# Shaping a minibinder against a Chitinophaga hydrolase

The surface we are looking at belongs to a hydrolase from Chitinophaga, possibly one domain of a larger protein. It consists mostly of loops, with short stretches of strand and helix, and it mixes charged side chains with hydrophobic ones. A helical minibinder of 92 residues covers it.

The target: MIIAIDFDGTCTYHRFPMIGEEIPHCIHVLQRLQQQGVKLVLNTMRSGKYLRDAVKWLNGRGITLYGENRNPLQRRWTGSPKVQADYYIDDAALGCPVEEDIFGRVSVNWYKMETLLEARQILPARARVKEKAWPLQPAK

The starting binder: SELEKAARERKRRLEYMRKNIDKYDARELLQQVQAGLLSAVFLFPDGYFYAAYKLFKAFDRLFRKALREKVSKEEAKKYEKRMIRILRRLLQ

Backbone model:
């Protein structure tokens, strides 16, 4: 299985040409995907140095990319310029679970994305270890 | 546990940021604090709520400090309103 992921607004908050902070839970979910044998393709408007910086940022956090703005085996069976993947995660995609940041831009909600991936059986359902939901519950 | 380790690492980063606040531009600092606050919120439902509460309080203090020191009063009001709205949606 191949999943294409965007970078700005998807892995990190919008800060191009610089790299913003990790969007919460992003790296954890990407690592879970890799543990399931999912191949991750970076599908980004970044090019040149800015693409290399994004790749280094992901690699430094334990994410191994199958491709960078390409599916390596795609040219063997199609001339299509679209990056071929089974799924696409992008904060700009209609239907992608997003939250507005304090700057008025959207970013992926990776907790909701994780639930969606579990519902599609791409990730196994989490075994939850619950203590208490504070401050969302009355104090004992 | 893994969640407790994550919370401690984020707290160490917060201490560094607080001690070195003059080294950050406003947008970079506010993005880091926003990410920290949102991460702490996501820990409450499923994790160690005491550690999440402490992390949330620490990031909230840094958020308030950043609003006072790094941006205009007008921007600070805007960013505070948006952060409160975001947190309320996630906590409901």
């Amino acid at each position: 299985m191949i999943i294409a992921i965007d970078f700005d607004g998807t892995c990190t908050y919008h800060r191009f040409p610089m790299i913003g902070e990790e969007i919460p839970h992003c790296i954890h979910v990407l690592q879970r995907l890799q543990q399931q044998g999912v191949k991750l393709v970076l599908n980004t408007m970044r090019s040149g140095k800015y693409l290399r910086d994004a790749v280094k940022w992901l690699n430094g956090r334990g994410i191994t990319l199958y491709g960078e703005n390409r599916n390596p085996l795609q040219r063997r069976w199609t001339g299509s310029p679209k990056v071929q993947a089974d799924y696409y995660i992008d904060d700009a995609a209609l239907g992608c679970p997003v939250e507005e940041d304090i700057f008025g831009r959207v970013s992926v909600n990776w907790y909701k994305m994780e639930t969606l991936l579990e519902a599609r059986q791409i990730l196994p359902a989490r075994a939850r270890v619950k203590e208490k939901a504070w401050p969302l519950q009355p104090a004992k | 546990s893994e969640l407790e380790k994550a919370a401690r690492e984020r707290k160490r980063r917060l201490e560094y940021m607080r001690k070195n606040i003059d080294k950050y531009d406003a947008r970079e600092l506010l993005q880091q604090v926003q990410a920290g606050l949102l991460s702490a919120v996501f820990l409450f439902p499923d994790g160690y709520f005491y550690a999440a509460y402490k992390l949330f309080k620490a990031f909230d203090r840094l958020f308030r400090k950043a609003l006072r020191e790094k941006v205009s009063k007008e921007e600070a009001k805007k960013y505070e309103k948006r952060m409160i709205r975001i947190l309320r949606r996630l906590l409901q």

Every structure and every effect on binding here comes from computation, with nothing measured at the bench. Each design is built on, and compared with, the best so far, which we call the working design.

## Helix 2 and its surroundings

We begin with D25E/Q34K, a large predicted loss. In the starting binder, Asp25 forms a salt bridge with target Arg15, while Gln34 lies against target Tyr13, Asp101 and Ile102 and hydrogen-bonds to the Ile102 backbone. The mutant cannot be placed reliably on the target, so we have no new contacts to read, and we keep the start.

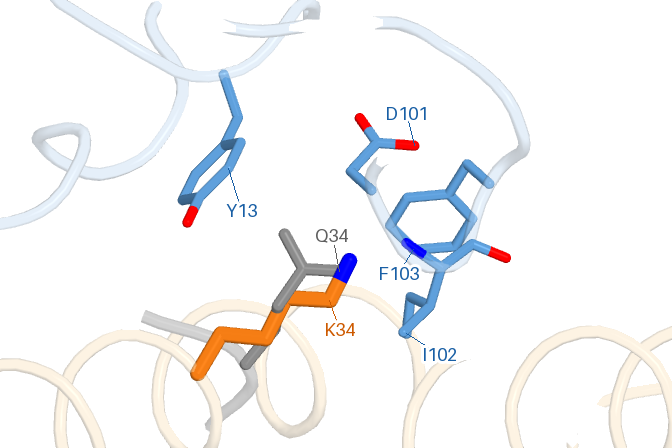
Q34K overlaid on the earlier pose, with the old side chain gray, the new one orange, and target Tyr13, Asp101, Ile102 and Phe103 blue. Throughout, dashed lines are the polar contacts of just the one model drawn; the description keeps to bonds found in a majority of the models.

D25E alone scores level with the start and is not kept. The binder shifts, but the longer acid still pairs with target Arg15. That points to Q34K as the likely trouble before, perhaps because lysine cannot reproduce the fit of glutamine's neutral amide.

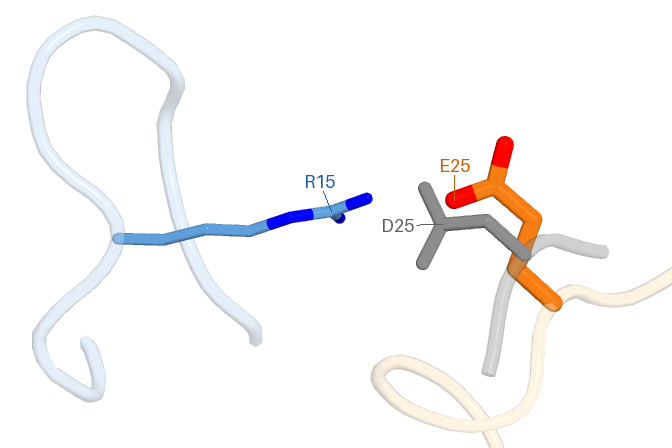
D25E beside target Arg15.

Next comes L38V/P45K, a predicted gain. Binder Leu38 only grazes target Tyr13 and Pro24, whereas the shorter, branched valine settles against the proline ring. Binder Pro45 skims target Arg128 and Ala133, and its replacement finds no stable partner. Binder Gln34 also adds a hydrogen bond to the backbone of target Glu100. Better hydrophobic fit is plausible, but we cannot separate the two mutations. Both enter the working design.

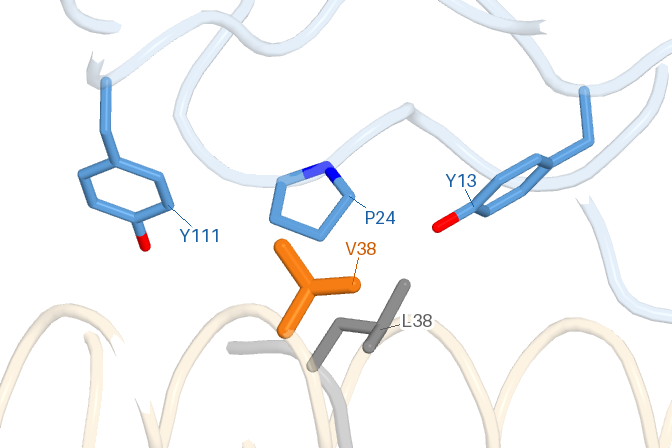
L38V with target Tyr13, Pro24 and Tyr111.

Y48R/Y79F is predicted to be severely damaging, and we leave it behind. Binder Tyr48 rests on target Val129, and binder Tyr79 on target Ile102 and Phe103. One mutation puts a charge at a hydrophobic contact and the other removes a hydroxyl, but without a dependable pose we cannot divide the blame.

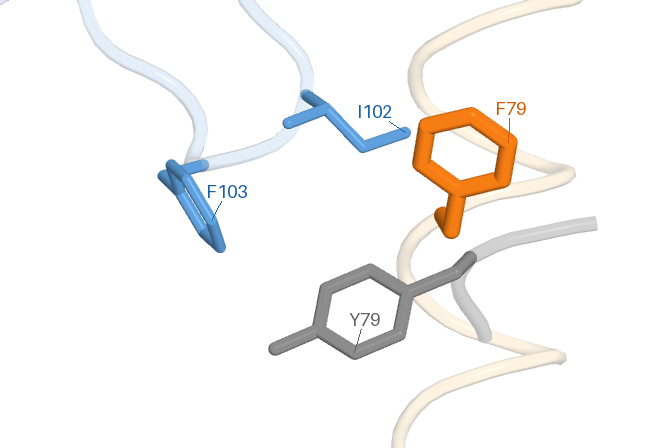
Y79F overlaid on the earlier pose, beside target Ile102 and Phe103.

With V38R/S39A, the binder scores far below the working design, so neither mutation stays. Binder Arg38 still meets target Pro24 and reaches Glu99, while position 39 remains marginal. Binder Phe42 loses target Asn109, although binder Tyr50 gains target Trp134. A long, charged side chain may sit poorly where valine fits, though the alanine could contribute too.

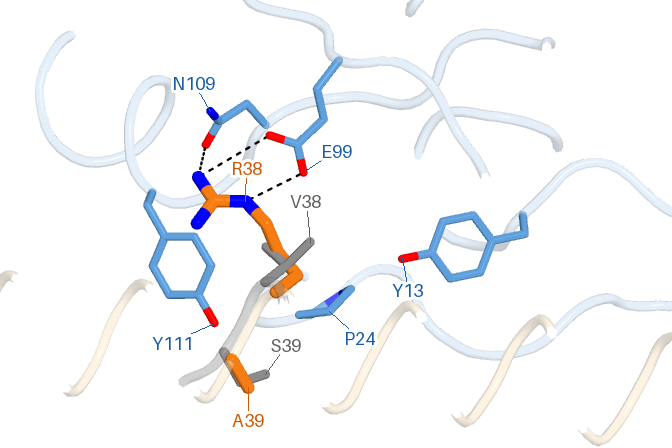
V38R/S39A among target Tyr13, Pro24, Glu99, Asn109 and Tyr111.

## Facing the target's C-terminal loop

F44S/G47W brings a large predicted loss and is dropped. Neither Phe44 nor Gly47 of the binder has a persistent target contact here, and the mutant has no reliable placement, so contacts offer no explanation. Removing a hydrophobic ring from the helix, or replacing a flexible loop glycine with bulky tryptophan, might disturb the binder's own shape.

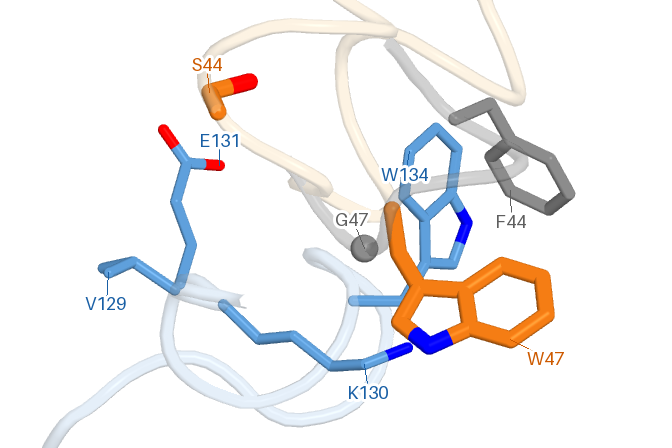
F44S/G47W overlaid on the earlier pose, with target Val129, Lys130, Glu131 and Trp134.

D46G/Y50F is predicted to be tolerated, with no advantage. Binder position 46 only brushes the target's loop, as either aspartate or glycine. Binder Tyr50 hardly reaches target Pro138, while phenylalanine lies against target Trp134. That aromatic contact brings the pair no net benefit, and the working design stands.

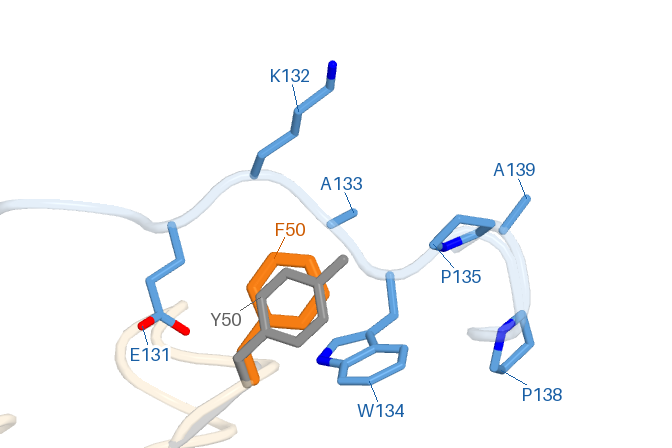
Y50F beside target residues Glu131 through Pro135, Pro138 and Ala139.

## Around target Arg15, Glu21 and Phe103

Now take Q32A, which scores far above the working design and replaces it. Binder Gln32 touches target Glu21 and hydrogen-bonds to it; alanine keeps the touch and gives up the bond. On helix 1, binder Leu3 gains target His25 and His28, and binder Arg10 pairs with target Glu22. Meanwhile binder Glu2 and Arg27 stop packing against target His28 and Arg15, respectively. The smaller, helix-favoring residue may let the binder settle better, which would outweigh a hydrogen bond.

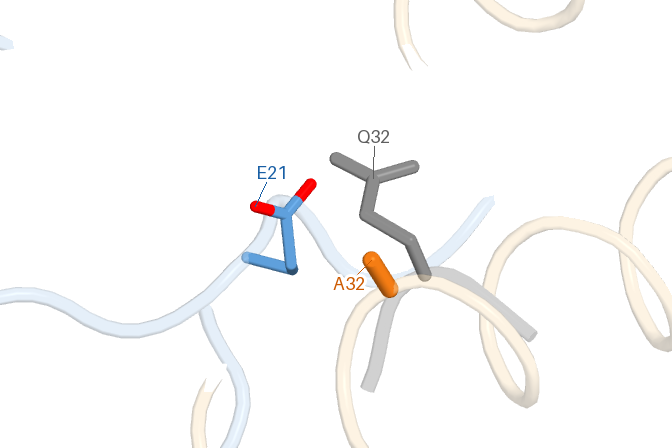
Q32A next to target Glu21.

Y79F, this time alone, gives a predicted loss and is set aside. Phenylalanine keeps target Ile102 but lets go of Phe103. Other contacts rearrange as well: binder Leu30 loses target Phe103, and binder Ala35 loses target Pro24. The cost may lie in this wider loosening, though the contacts do not settle it.

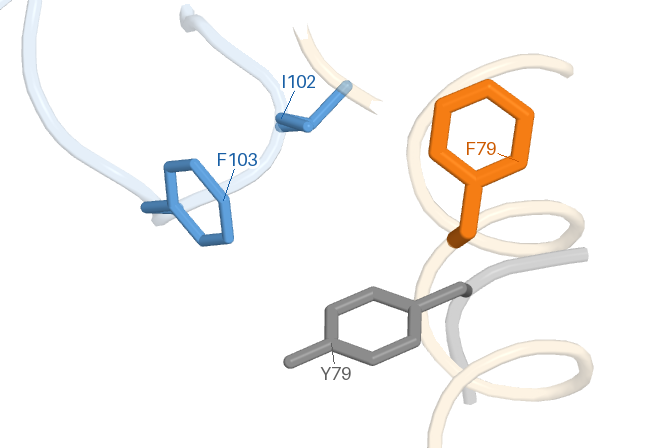
Y79F with target Ile102 and Phe103.

For Q31R, the prediction is a large loss, so glutamine stays. Binder Gln31 leans on target Tyr13 and hydrogen-bonds to the backbones of target His14 and Glu21. Arginine retains Tyr13 and His14, reaches Phe103 and forms a salt bridge with Asp101. But the bond to Glu21 goes, as does the one from binder Gln34 to target Glu100. Apparently a new charge pair cannot make up for these backbone bonds, which depend on close geometric fit.

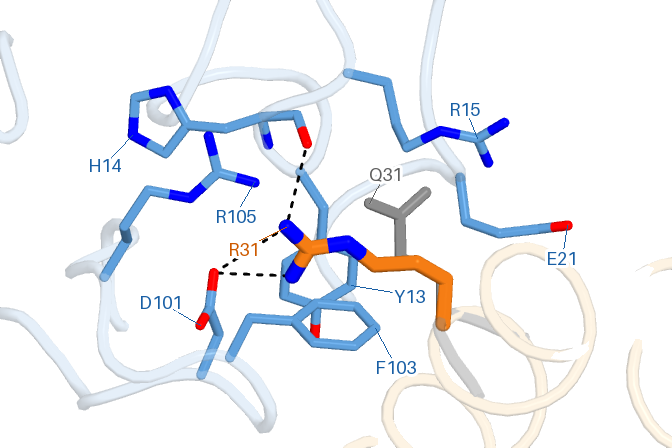
Q31R among target Tyr13, His14, Arg15, Glu21, Asp101, Phe103 and Arg105.

R27V/F44I is predicted to be advantageous, and we carry both forward. Binder Arg27 touches target Phe103 but holds its positive charge close to target Arg15. Valine nestles against both without that repulsion. Binder position 44 still has no lasting target contact, while binder Lys45 gains a backbone hydrogen bond to target Arg128. The contacts of binder Leu3 with target His25 and binder Arg10 with target Glu22 disappear. Charge relief is a reasonable explanation, although F44I may share the credit.

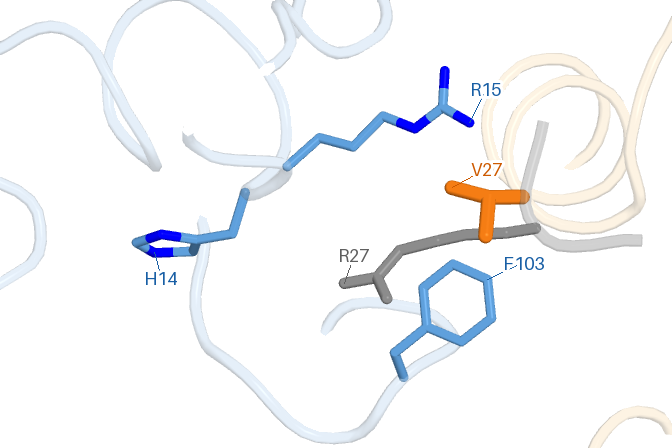
R27V with target His14, Arg15 and Phe103.

V27E/G47R scores about even with the working design and is not adopted. Binder Glu27 keeps valine's contacts and adds salt bridges to target Arg15 and Arg105. Binder Gly47, however, has a backbone-to-backbone hydrogen bond with target Glu131, which arginine loses while only skimming the loop. The two effects may cancel, or both may be small.

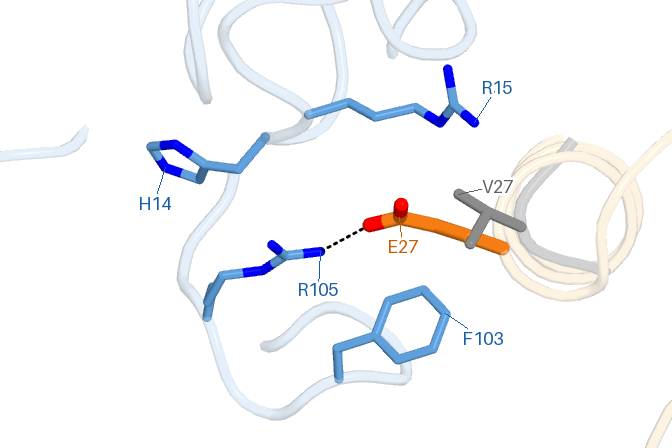
V27E with target His14, Arg15, Phe103 and Arg105.

## The flanks of the interface

Y50R/Y79L is predicted to be neutral, leaving the working design as it is. Binder Tyr50 now lies on target Trp134 and makes a backbone hydrogen bond to target Glu131; arginine does neither. Binder Leu79 holds target Ile102 but loses Phe103, just as phenylalanine does. That lost contact alone therefore seems insufficient to explain Y79F, and the contacts leave this pair's tolerance unexplained.

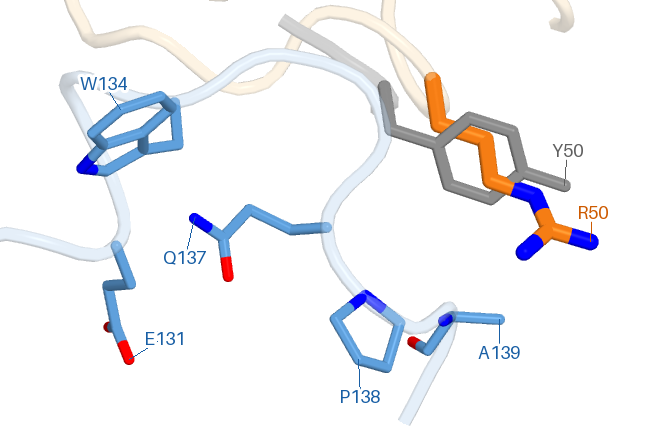
Y50R near target Glu131, Trp134, Gln137, Pro138 and Ala139.

From F42Y/I86A we get neither a predicted gain nor a loss, and we keep neither mutation. Binder Phe42 spans target Pro24, His25, Asn109 and Tyr111. Tyrosine keeps the latter two and hydrogen-bonds to Asn109. Shortening binder Ile86 removes its packing against target Glu100 and Asp101. New contacts, such as binder Leu30 against target Ile102, may compensate.

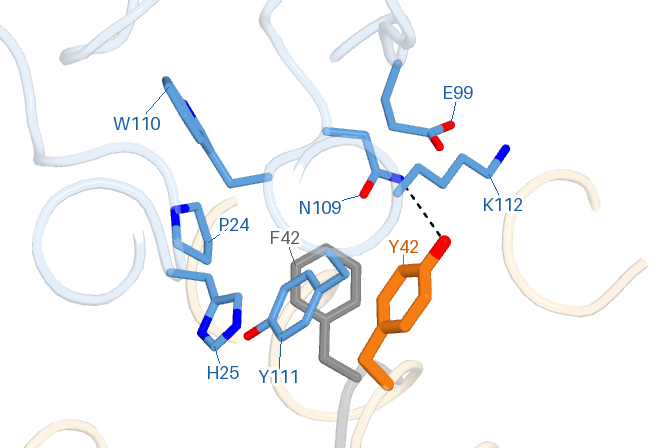
F42Y among target Pro24, His25, Glu99, Asn109, Trp110, Tyr111 and Lys112.

L3R/R82K scores on a par with the working design, which stays. Binder position 3 moves from target His28 to His25. At binder position 82, lysine preserves the salt bridge to target Glu100 and the contact with Ile102, but loses arginine's hydrogen bond to the Ile102 backbone. A positive charge on a long side chain may be enough here.

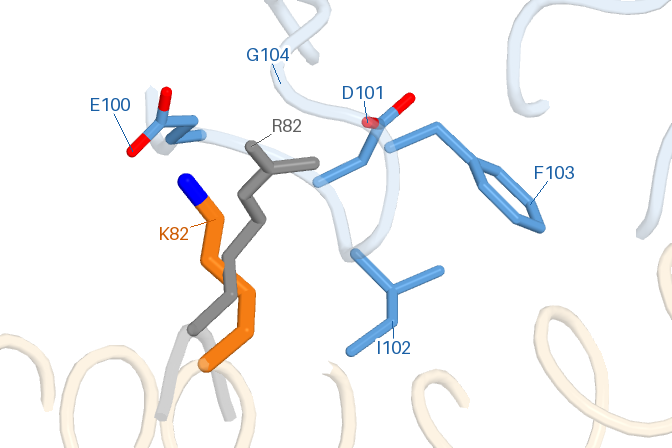
R82K beside target residues Glu100 through Gly104.

E4K/Y50I is predicted to be tolerated without benefit, and is not carried forward. Binder Glu4 sits near the like charge of target Glu131, and lysine turns that into a salt bridge. Binder Ile50 preserves tyrosine's contacts with target Glu131 and Trp134. The better charge match may count for little because it involves a loop that could be mobile and exposed to water.

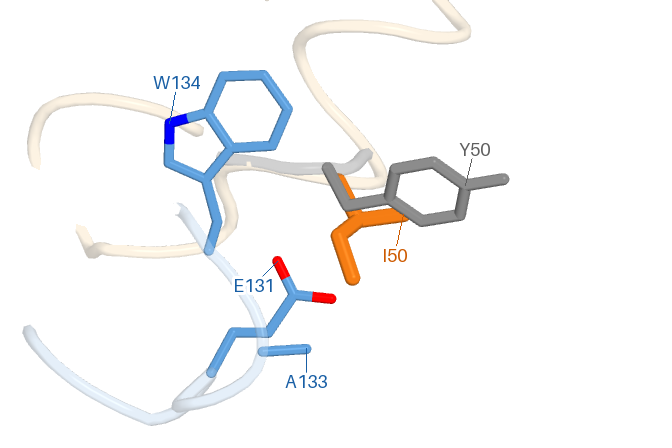
Y50I with target Glu131, Ala133 and Trp134.

## The whole interface

The best design overall carries R27V/Q32A/L38V/F44I/P45K. It scores far above the start, and its interface is predicted with confidence.

Its sequence: SELEKAARERKRRLEYMRKNIDKYDAVELLQAVQAGLVSAVFLIKDGYFYAAYKLFKAFDRLFRKALREKVSKEEAKKYEKRMIRILRRLLQ

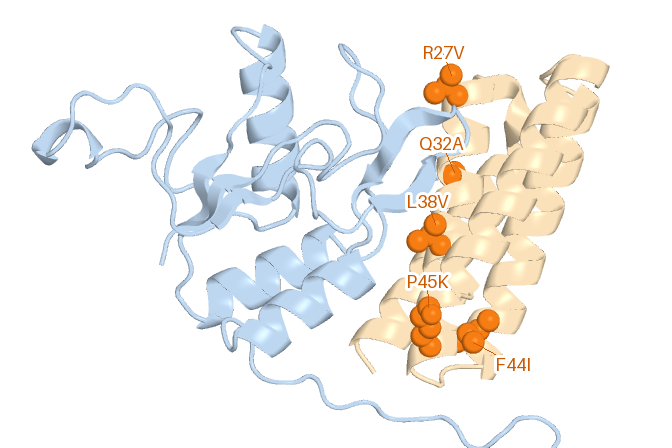
The final complex, with the target pale blue, the binder pale orange and the side chains that differ from the start as orange spheres.

So what does this target want? The predictions favor a closely fitted helix 2, with binder Gln31 and Gln34 lying against target Tyr13 and hydrogen-bonding to the target's backbone. Around them, they favor compact side chains: alanine at binder position 32, facing target Glu21, and, on the evidence of paired mutations, valine at 38 against target Pro24 and valine at 27 against target Arg15 and Phe103. Glutamate also appears acceptable at 27, and either phenylalanine or tyrosine at 42.

On helix 4, the predictions favor a positive residue at binder position 82, facing target Glu100, and tyrosine over phenylalanine at 79, though leucine is tolerated there in a pair. Binder positions 3, 4 and 50 look permissive.

The main thing to avoid is a long, positive side chain along the middle of helix 2's binding face, most clearly at 31 and probably at 34 and 38, or at 27 beside target Arg15. The pairs F44S/G47W and Y48R/Y79F are also strongly disfavored. On this surface, the predictions favor close fit and backbone hydrogen bonds at the center over additional salt bridges.